Side-chain swaps in a nanobody against ubiquitin carboxyl-terminal hydrolase 7

The starting design was a 123-residue nanobody that had no well-defined position on its target, a portion of ubiquitin carboxyl-terminal hydrolase 7. All structures and binding outcomes here came from computation, not measurement.

Target sequence: MTVPFFDCSDLFHRVDVTFCDKTIPTDAGFTIELSLKMNYDQMAHAVAQRLNTDPYLLQFFKTTNYRDGPGAALRCTYEGTLRELLVPVKARQPKKIYYQQVDFSSTV

Starting nanobody: QVQLVETGGGLVQAGGSLRLSCVASGGTSSIGIMGWFRQAPGKERDFVAGISIRYGTTYYQDSVKGRFTISRDNAKNTVYLQMNSLKPEDTAVYYCKALMRDLGPTPKPYDVWGRGTLVTVSS

The predicted pose of the binder on its target:
């Protein structure tokens, strides 16, 4: 058996992220395989495509380490990558990001 | 502070066309979505059309699909509403709205509204 040479960064760039609606208690959410190198716009587009909505109608929230719930709101001007956004989790726990949909058609 | 100014309203006969403009000024870099609402006398303000400034995605109320077109010119911070095949029931004050994001220390969305422009469609 020969072991091929890999660019190890390619092996660590893919991650499953579970997106949960902040407004739905105990939402199981949905999971998307994403690249850790994605910026905010790329992540927002992937989620918006899954939800059949516009990326700018989504507000994202970081996940707290201890409670596995929504943390601080993420600015849409966030300049980091998905890697820096995801907090370390214990083994066998999914990496989660919370979201909320903003309704432009509402007057309130 | 972002300010929105609508222009282009007026009187037009049924079947005619008008083009509304909404010019945004002030700290416009945080505008996410802009669009149009309308309010006929005695009615609530209703959604007409919207456009994502960054992504270009458009949204329309069903009653205006195929007749109205929303577009943007980001260099001019302007959003347009091309209204064709106008009907008397399109008569309303048309308001521009901007959904603002990422202002201040907390990234909480909020709305900014223009003063409105009157569109009257005569039969």
């Amino acid at each position: 058996m020969t072991v091929p040479f890999f660019d190890c960064s390619d092996l660590f760039h893919r991650v499953d992220v579970t997106f949960c609606d902040k407004t739905i208690p105990t939402d199981a959410g949905f999971t998307i395989e994403l690249s850790l190198k994605m910026n905010y716009d790329q992540m927002a587009h992937a989620v918006a495509q899954r939800l059949n909505t516009d990326p700018y109608l989504l507000q994202f929230f970081k996940t707290t380490n201890y409670r596995d719930g929504p943390g601080a709101a993420l600015r849409c001007t966030y300049e980091g990558t998905l890697r820096e956004l995801l907090v370390p989790v214990k083994a066998r726990q999914p990496k989660k990001i919370y979201y909320q949909q903003v309704d432009f058609s509402s007057t309130v | 502070q972002v300010q929105l100014v609508e222009t282009g309203g007026g009187l037009v006969q049924a079947g005619g066309s008008l083009r509304l403009s909404c010019v945004a000024s002030g700290g416009t870099s945080s505008i996410g979505i802009m669009g149009w609402f309308r309010q006929a006398p005695g009615k609530e303000r209703d959604f007409v059309a919207g456009i994502s400034i960054r992504y270009g995605t458009t949204y329309y109320q069903d009653s205006v699909k195929g007749r109205f077109t929303i577009s943007r010119d980001n260099a001019k911070n302007t959003v347009y509403l091309q209204m064709n095949s106008l009907k008397p029931e399109d008569t309303a004050v048309y308001y521009c709205k901007a959904l603002m994001r990422d202002l201040g220390p907390t990234p909480k969305p909020y709305d900014v509204w223009g003063r409105g422009t009157l569109v009257t469609v005569s039969s």

Numbering is sequential along each chain, not by an antibody scheme. Every swap was in the nanobody, and each variant was compared with the parent sequence, meaning the best design up to that point.

Y55→H, in CDR2, left predicted binding about the same. The tyrosine had no reliable contacts to lose, and the smaller histidine only grazed the target's H45. The tyrosine stayed.

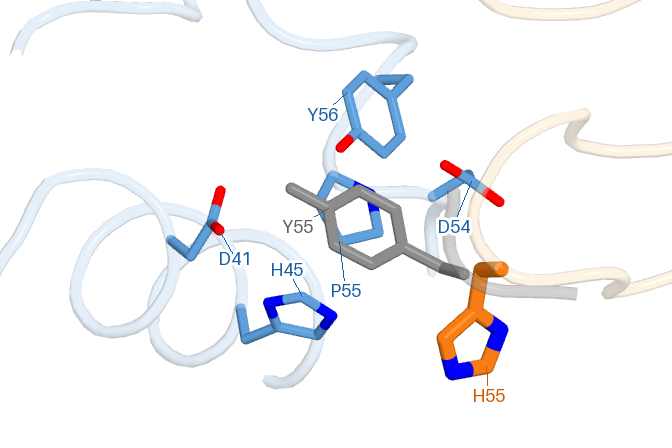
Y55→H near target H45 and Y56, with the old side chain gray, the new one orange and target residues blue. In every panel, a dashed line is a polar contact in that particular model; the text follows the consensus of the predictions, so the two can differ.

I33→L in CDR1 and S52→N in CDR2 together made predicted binding much stronger. The nanobody now took a definite position, with L33 against the target's D54, Y56, L57 and F104. N52 hydrogen-bonded to that D54 and also rested on Y56. A leucine suits a largely hydrophobic patch, and an amide suits the acid at its edge, though neither swap could be credited alone. Both entered the parent sequence.

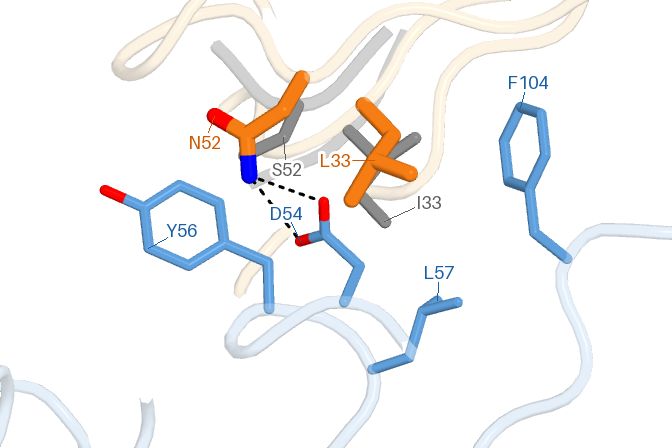
I33→L and S52→N with target D54, Y56, L57 and F104.

G32→S in CDR1 with T57→V in CDR2 was predicted to impair binding severely, and the complex lost its defined arrangement. The old residues had only brushed the target's Y56 and D54, respectively, so their contacts did not explain so large a drop.

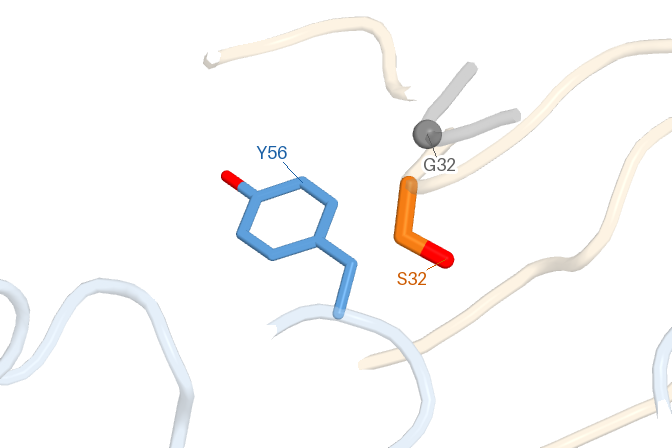
G32→S beside target Y56.

L33→E on its own was expected to reduce affinity sharply. The leucine's packing gave way to a model with no settled position. Glutamate probably failed because it brought a negative charge against the target's hydrophobic L57 and F104, close to the already acidic D54.

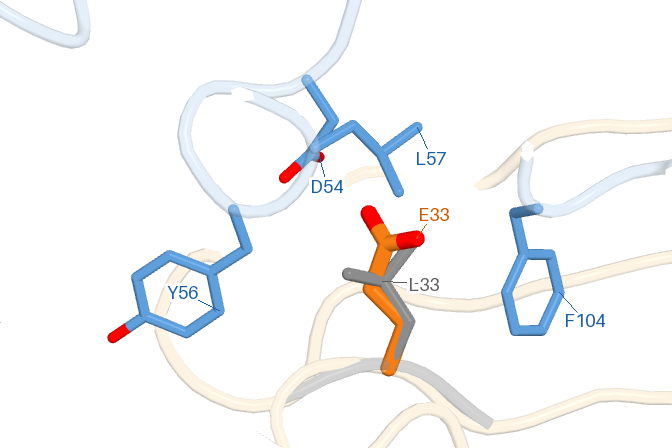
L33→E laid onto the parent's pose, with target D54, Y56, L57 and F104.

For G35→D in CDR1 plus Y59→F in CDR2, the predicted effect was strongly negative, again with no dependable docking. The glycine had sat just within reach of the target's F104, an unpromising spot for a charge. Phenylalanine also lacked the hydroxyl of Y59, which had hydrogen-bonded to the target's D54. Either could have mattered.

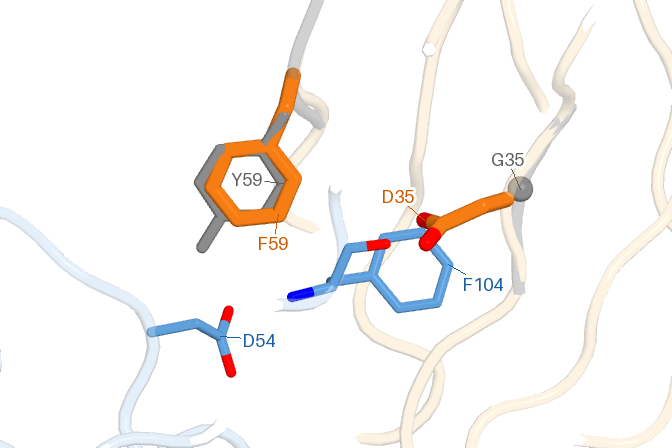
Y59→F and G35→D laid onto the parent's pose, with target D54 and F104.

Pairing G35→A with P107→V, in CDR3, weakened predicted binding. Alanine made fuller contact with the target's F104, but the nanobody's K97 and L99 lost their packing on that ring, and L99 also left target V102. The proline had rested on target A73 and R75 and made a backbone hydrogen bond to Q59, whereas valine merely skimmed Q59. One added contact thus came with several losses.

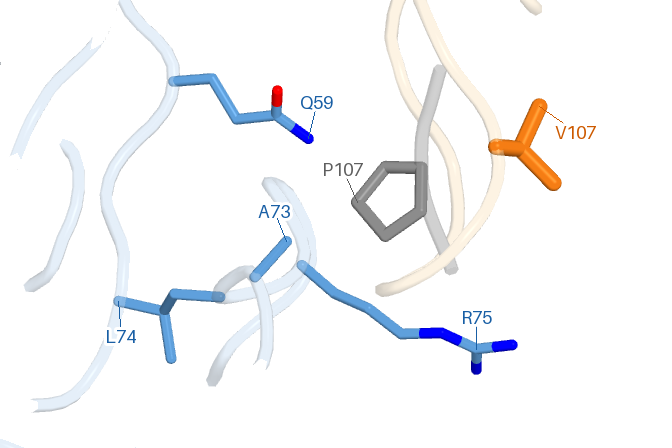
P107→V with target Q59, A73, L74 and R75.

The CDR3 swaps K97→R and L103→E were predicted to be harmful together. Arginine kept the lysine's hydrogen bonds to the backbone of target F104 and S106, along with its packing on F104. Glutamate still lay against target T77, but the leucine's backbone hydrogen bond to R75 was gone. The nanobody's D102 gained contact with that arginine while its P107 came off target A73, suggesting a less favorable seating of the loop.

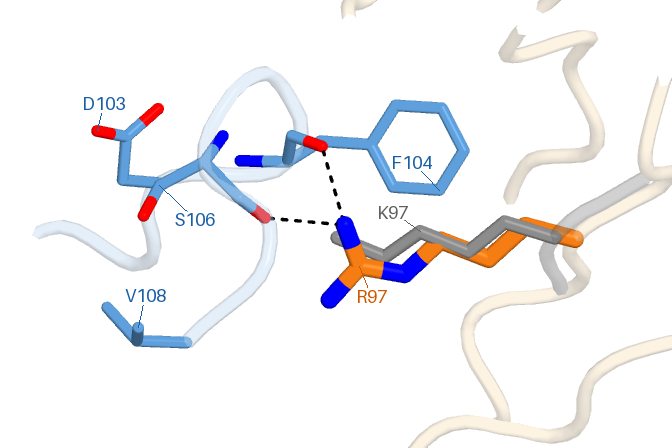
K97→R with target D103, F104, S106 and V108.

With L99→I and R101→D, both in CDR3, predicted binding was far weaker and no clear pose remained. L99 had covered the target's V102 and F104, while R101 had lain along Y56 and C76 and hydrogen-bonded to Y56. Aspartate is much shorter and opposite in charge, making it a plausible cause, although isoleucine's different branching may also have fitted poorly.

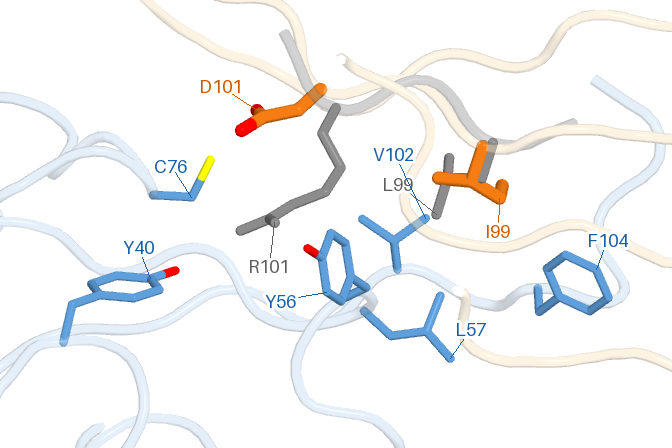
L99→I and R101→D with target Y56, C76, V102 and F104.

G35→M combined with G104→D, in CDR3, was expected to reduce affinity. Methionine touched the target's F104 no more firmly than glycine had. The nanobody's Y59 gained packing on that ring, but its L33 and K97 lost theirs, and its F47 left target S105. The new aspartate formed no salt bridge with target R75, and the glycine's backbone hydrogen bond to it disappeared.

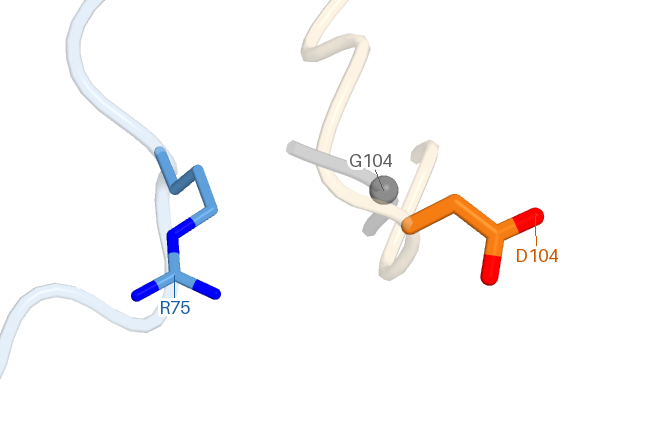
G104→D beside target R75.

G32→L with R101→I had a large negative predicted effect. Leucine reached the target's D54 and L57, while isoleucine kept contact with Y56 but lost the arginine's hydrogen bond and its hold on C76. The nanobody shifted, its R54 forming a salt bridge with target D54 and its Y55 meeting target N52 and T53. Meanwhile its L33 left target D54 and Y56, and its own N52 stopped packing on D54. The new contacts apparently did not make up for the old.

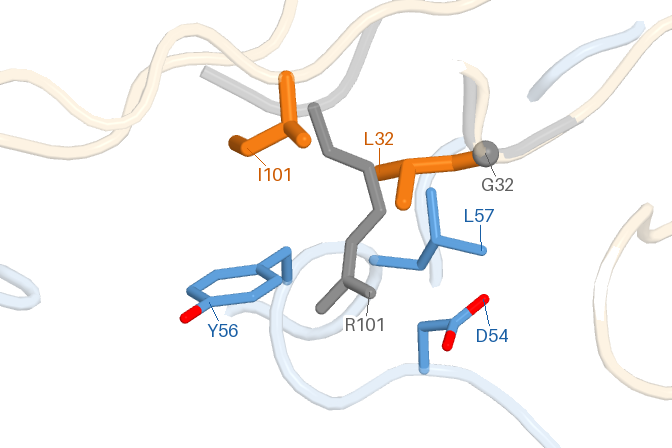
R101→I and G32→L with target D54, Y56 and L57, the old binder laid onto the new pose.

Y59→D together with R101→L was predicted to be very harmful, leaving no trustworthy placement. The first swap replaced a hydrogen-bond partner of the target's D54 with a like charge. The second removed the group that had bonded to target Y56. Their separate costs were unknown.

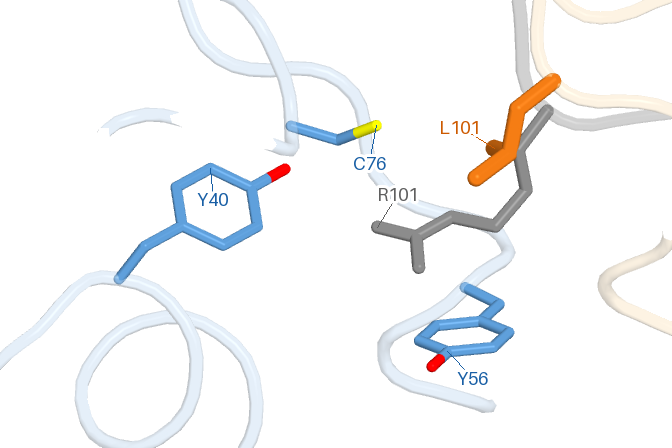
R101→L laid onto the parent's pose, with target Y40, Y56 and C76.

The single swap T57→Y was predicted to improve binding. Threonine had scarcely reached the target's D54, whereas tyrosine lay against H45 and P55 and hydrogen-bonded to H45. The larger ring probably helped by extending the interface to a target helix, offering both a flat packing surface and a polar tip. It joined the parent sequence.

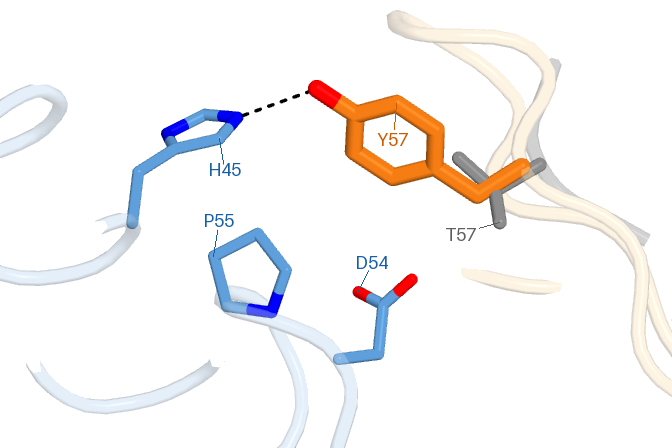
T57→Y with target H45, D54 and P55.

G50→R in CDR2 with K108→E in CDR3 was expected to enhance affinity. Where glycine had only grazed the target's F104, arginine packed on L57 and F104 and formed a salt bridge with D54. Its long stem and charged end matched that mixed surface. Glutamate lightly touched target Q59, where lysine had made no lasting contact. Elsewhere, the nanobody's Y59 let go of target D54, its L103 left T77, and its D102 gained C76. The contacts pointed to arginine as the likelier contributor, but the swaps were not separated, and both were kept.

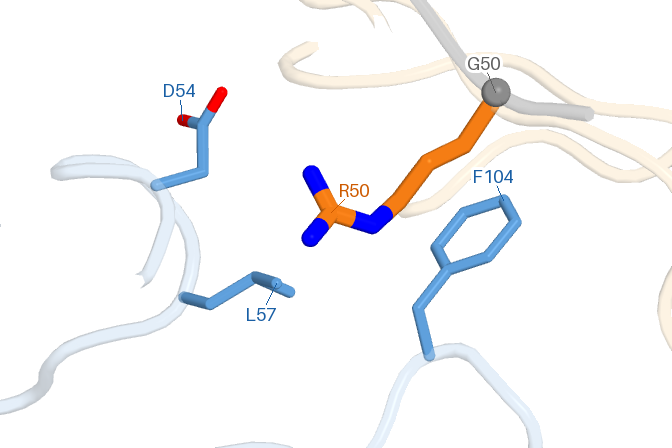
G50→R with target D54, L57 and F104.

D102→G, in CDR3, was predicted to be harmless but no help. The aspartate's packing on the target's C76 dwindled to faint contacts with R75 and C76, so this side chain seemed to contribute little. The parent sequence stood.

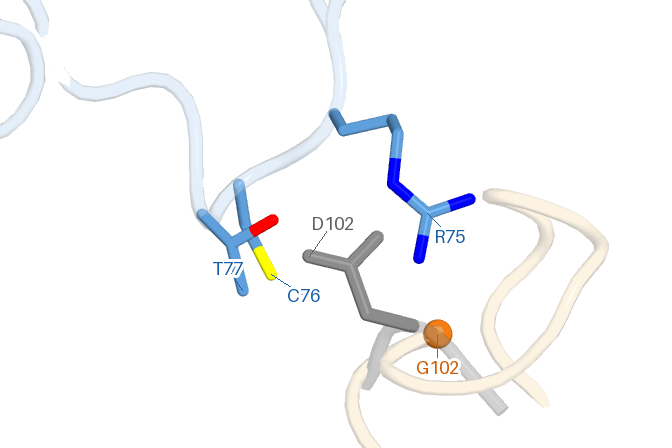
D102→G with target R75, C76 and T77.

Predicted binding was also essentially unchanged by R54→Y in CDR2. Both side chains rested on the target's Y56, suggesting that charge was not required here. The nanobody's P107 lost its bond to target Q59 and its packing on A73 at no evident cost. The swap was not kept.

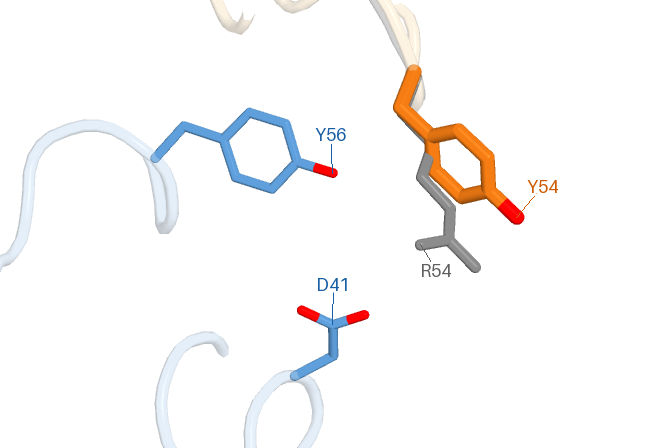
R54→Y with target D41 and Y56.

Y57→Q with P107→W was predicted to impair binding. Glutamine gave up the tyrosine's hold on the target's H45 and only brushed D54 and P55. Tryptophan packed on target Q59 but lacked the proline's backbone bond and its contacts with A73 and R75. The loss was consistent with the earlier benefit of Y57, though tryptophan may have shared the blame.

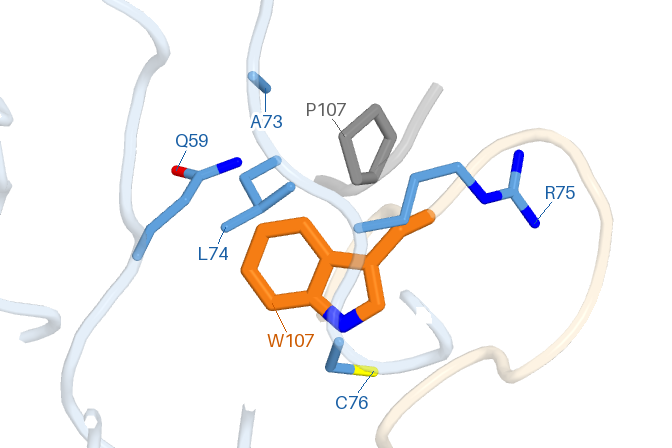
P107→W with target Q59, A73, R75 and C76.

G35→F plus R101→Q made predicted binding much weaker, with no stable placement on the target. Phenylalanine may have crowded the target's F104, and glutamine, though polar, lacks the reach and charge of the arginine that had spanned target Y56 and C76.

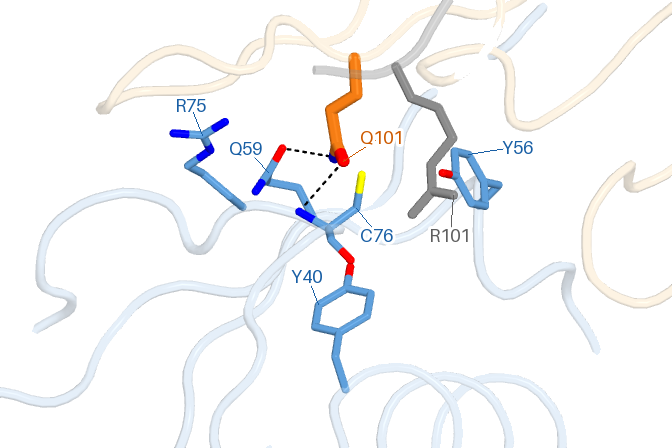
R101→Q with target Y40, Y56, R75 and C76.

The best design overall carried I33→L, G50→R, S52→N, T57→Y and K108→E. It had a confidently modelled interface and far stronger predicted binding than the start.

Final nanobody: QVQLVETGGGLVQAGGSLRLSCVASGGTSSIGLMGWFRQAPGKERDFVARINIRYGYTYYQDSVKGRFTISRDNAKNTVYLQMNSLKPEDTAVYYCKALMRDLGPTPEPYDVWGRGTLVTVSS

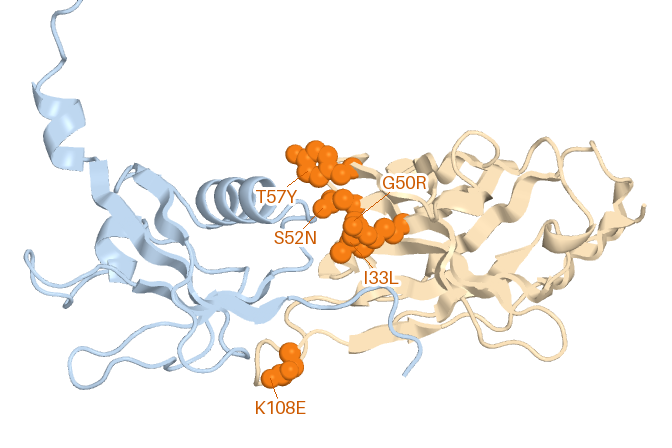
The final complex, with the target pale blue, the nanobody pale orange and side chains that differ from the start as orange spheres.

The predictions favored a binder that covered the target's Y56, L57 and F104 while satisfying the neighboring D54. In the nanobody, that meant hydrophobic L33 at the center, a long cation at 50, a hydrogen-bonding amide at 52 and a tyrosine at 57 reaching target H45. The nanobody's Y55 added a hydrogen bond to target D41. Its K97 bonded to the backbone of target F104 and S106, its L99 covered V102 and F104, and its R101 held Y56 and C76. Framework residues F37, R45, F47 and W113 together enclosed target F104, S105 and T107.

The clearest thing to avoid was an acid at nanobody position 33. The predictions also favored keeping R101, the glycines at 32 and 35, and P107, since every variant replacing one fared worse, although always alongside a second swap. Nanobody positions 54 and 102 each tolerated the one substitution tried.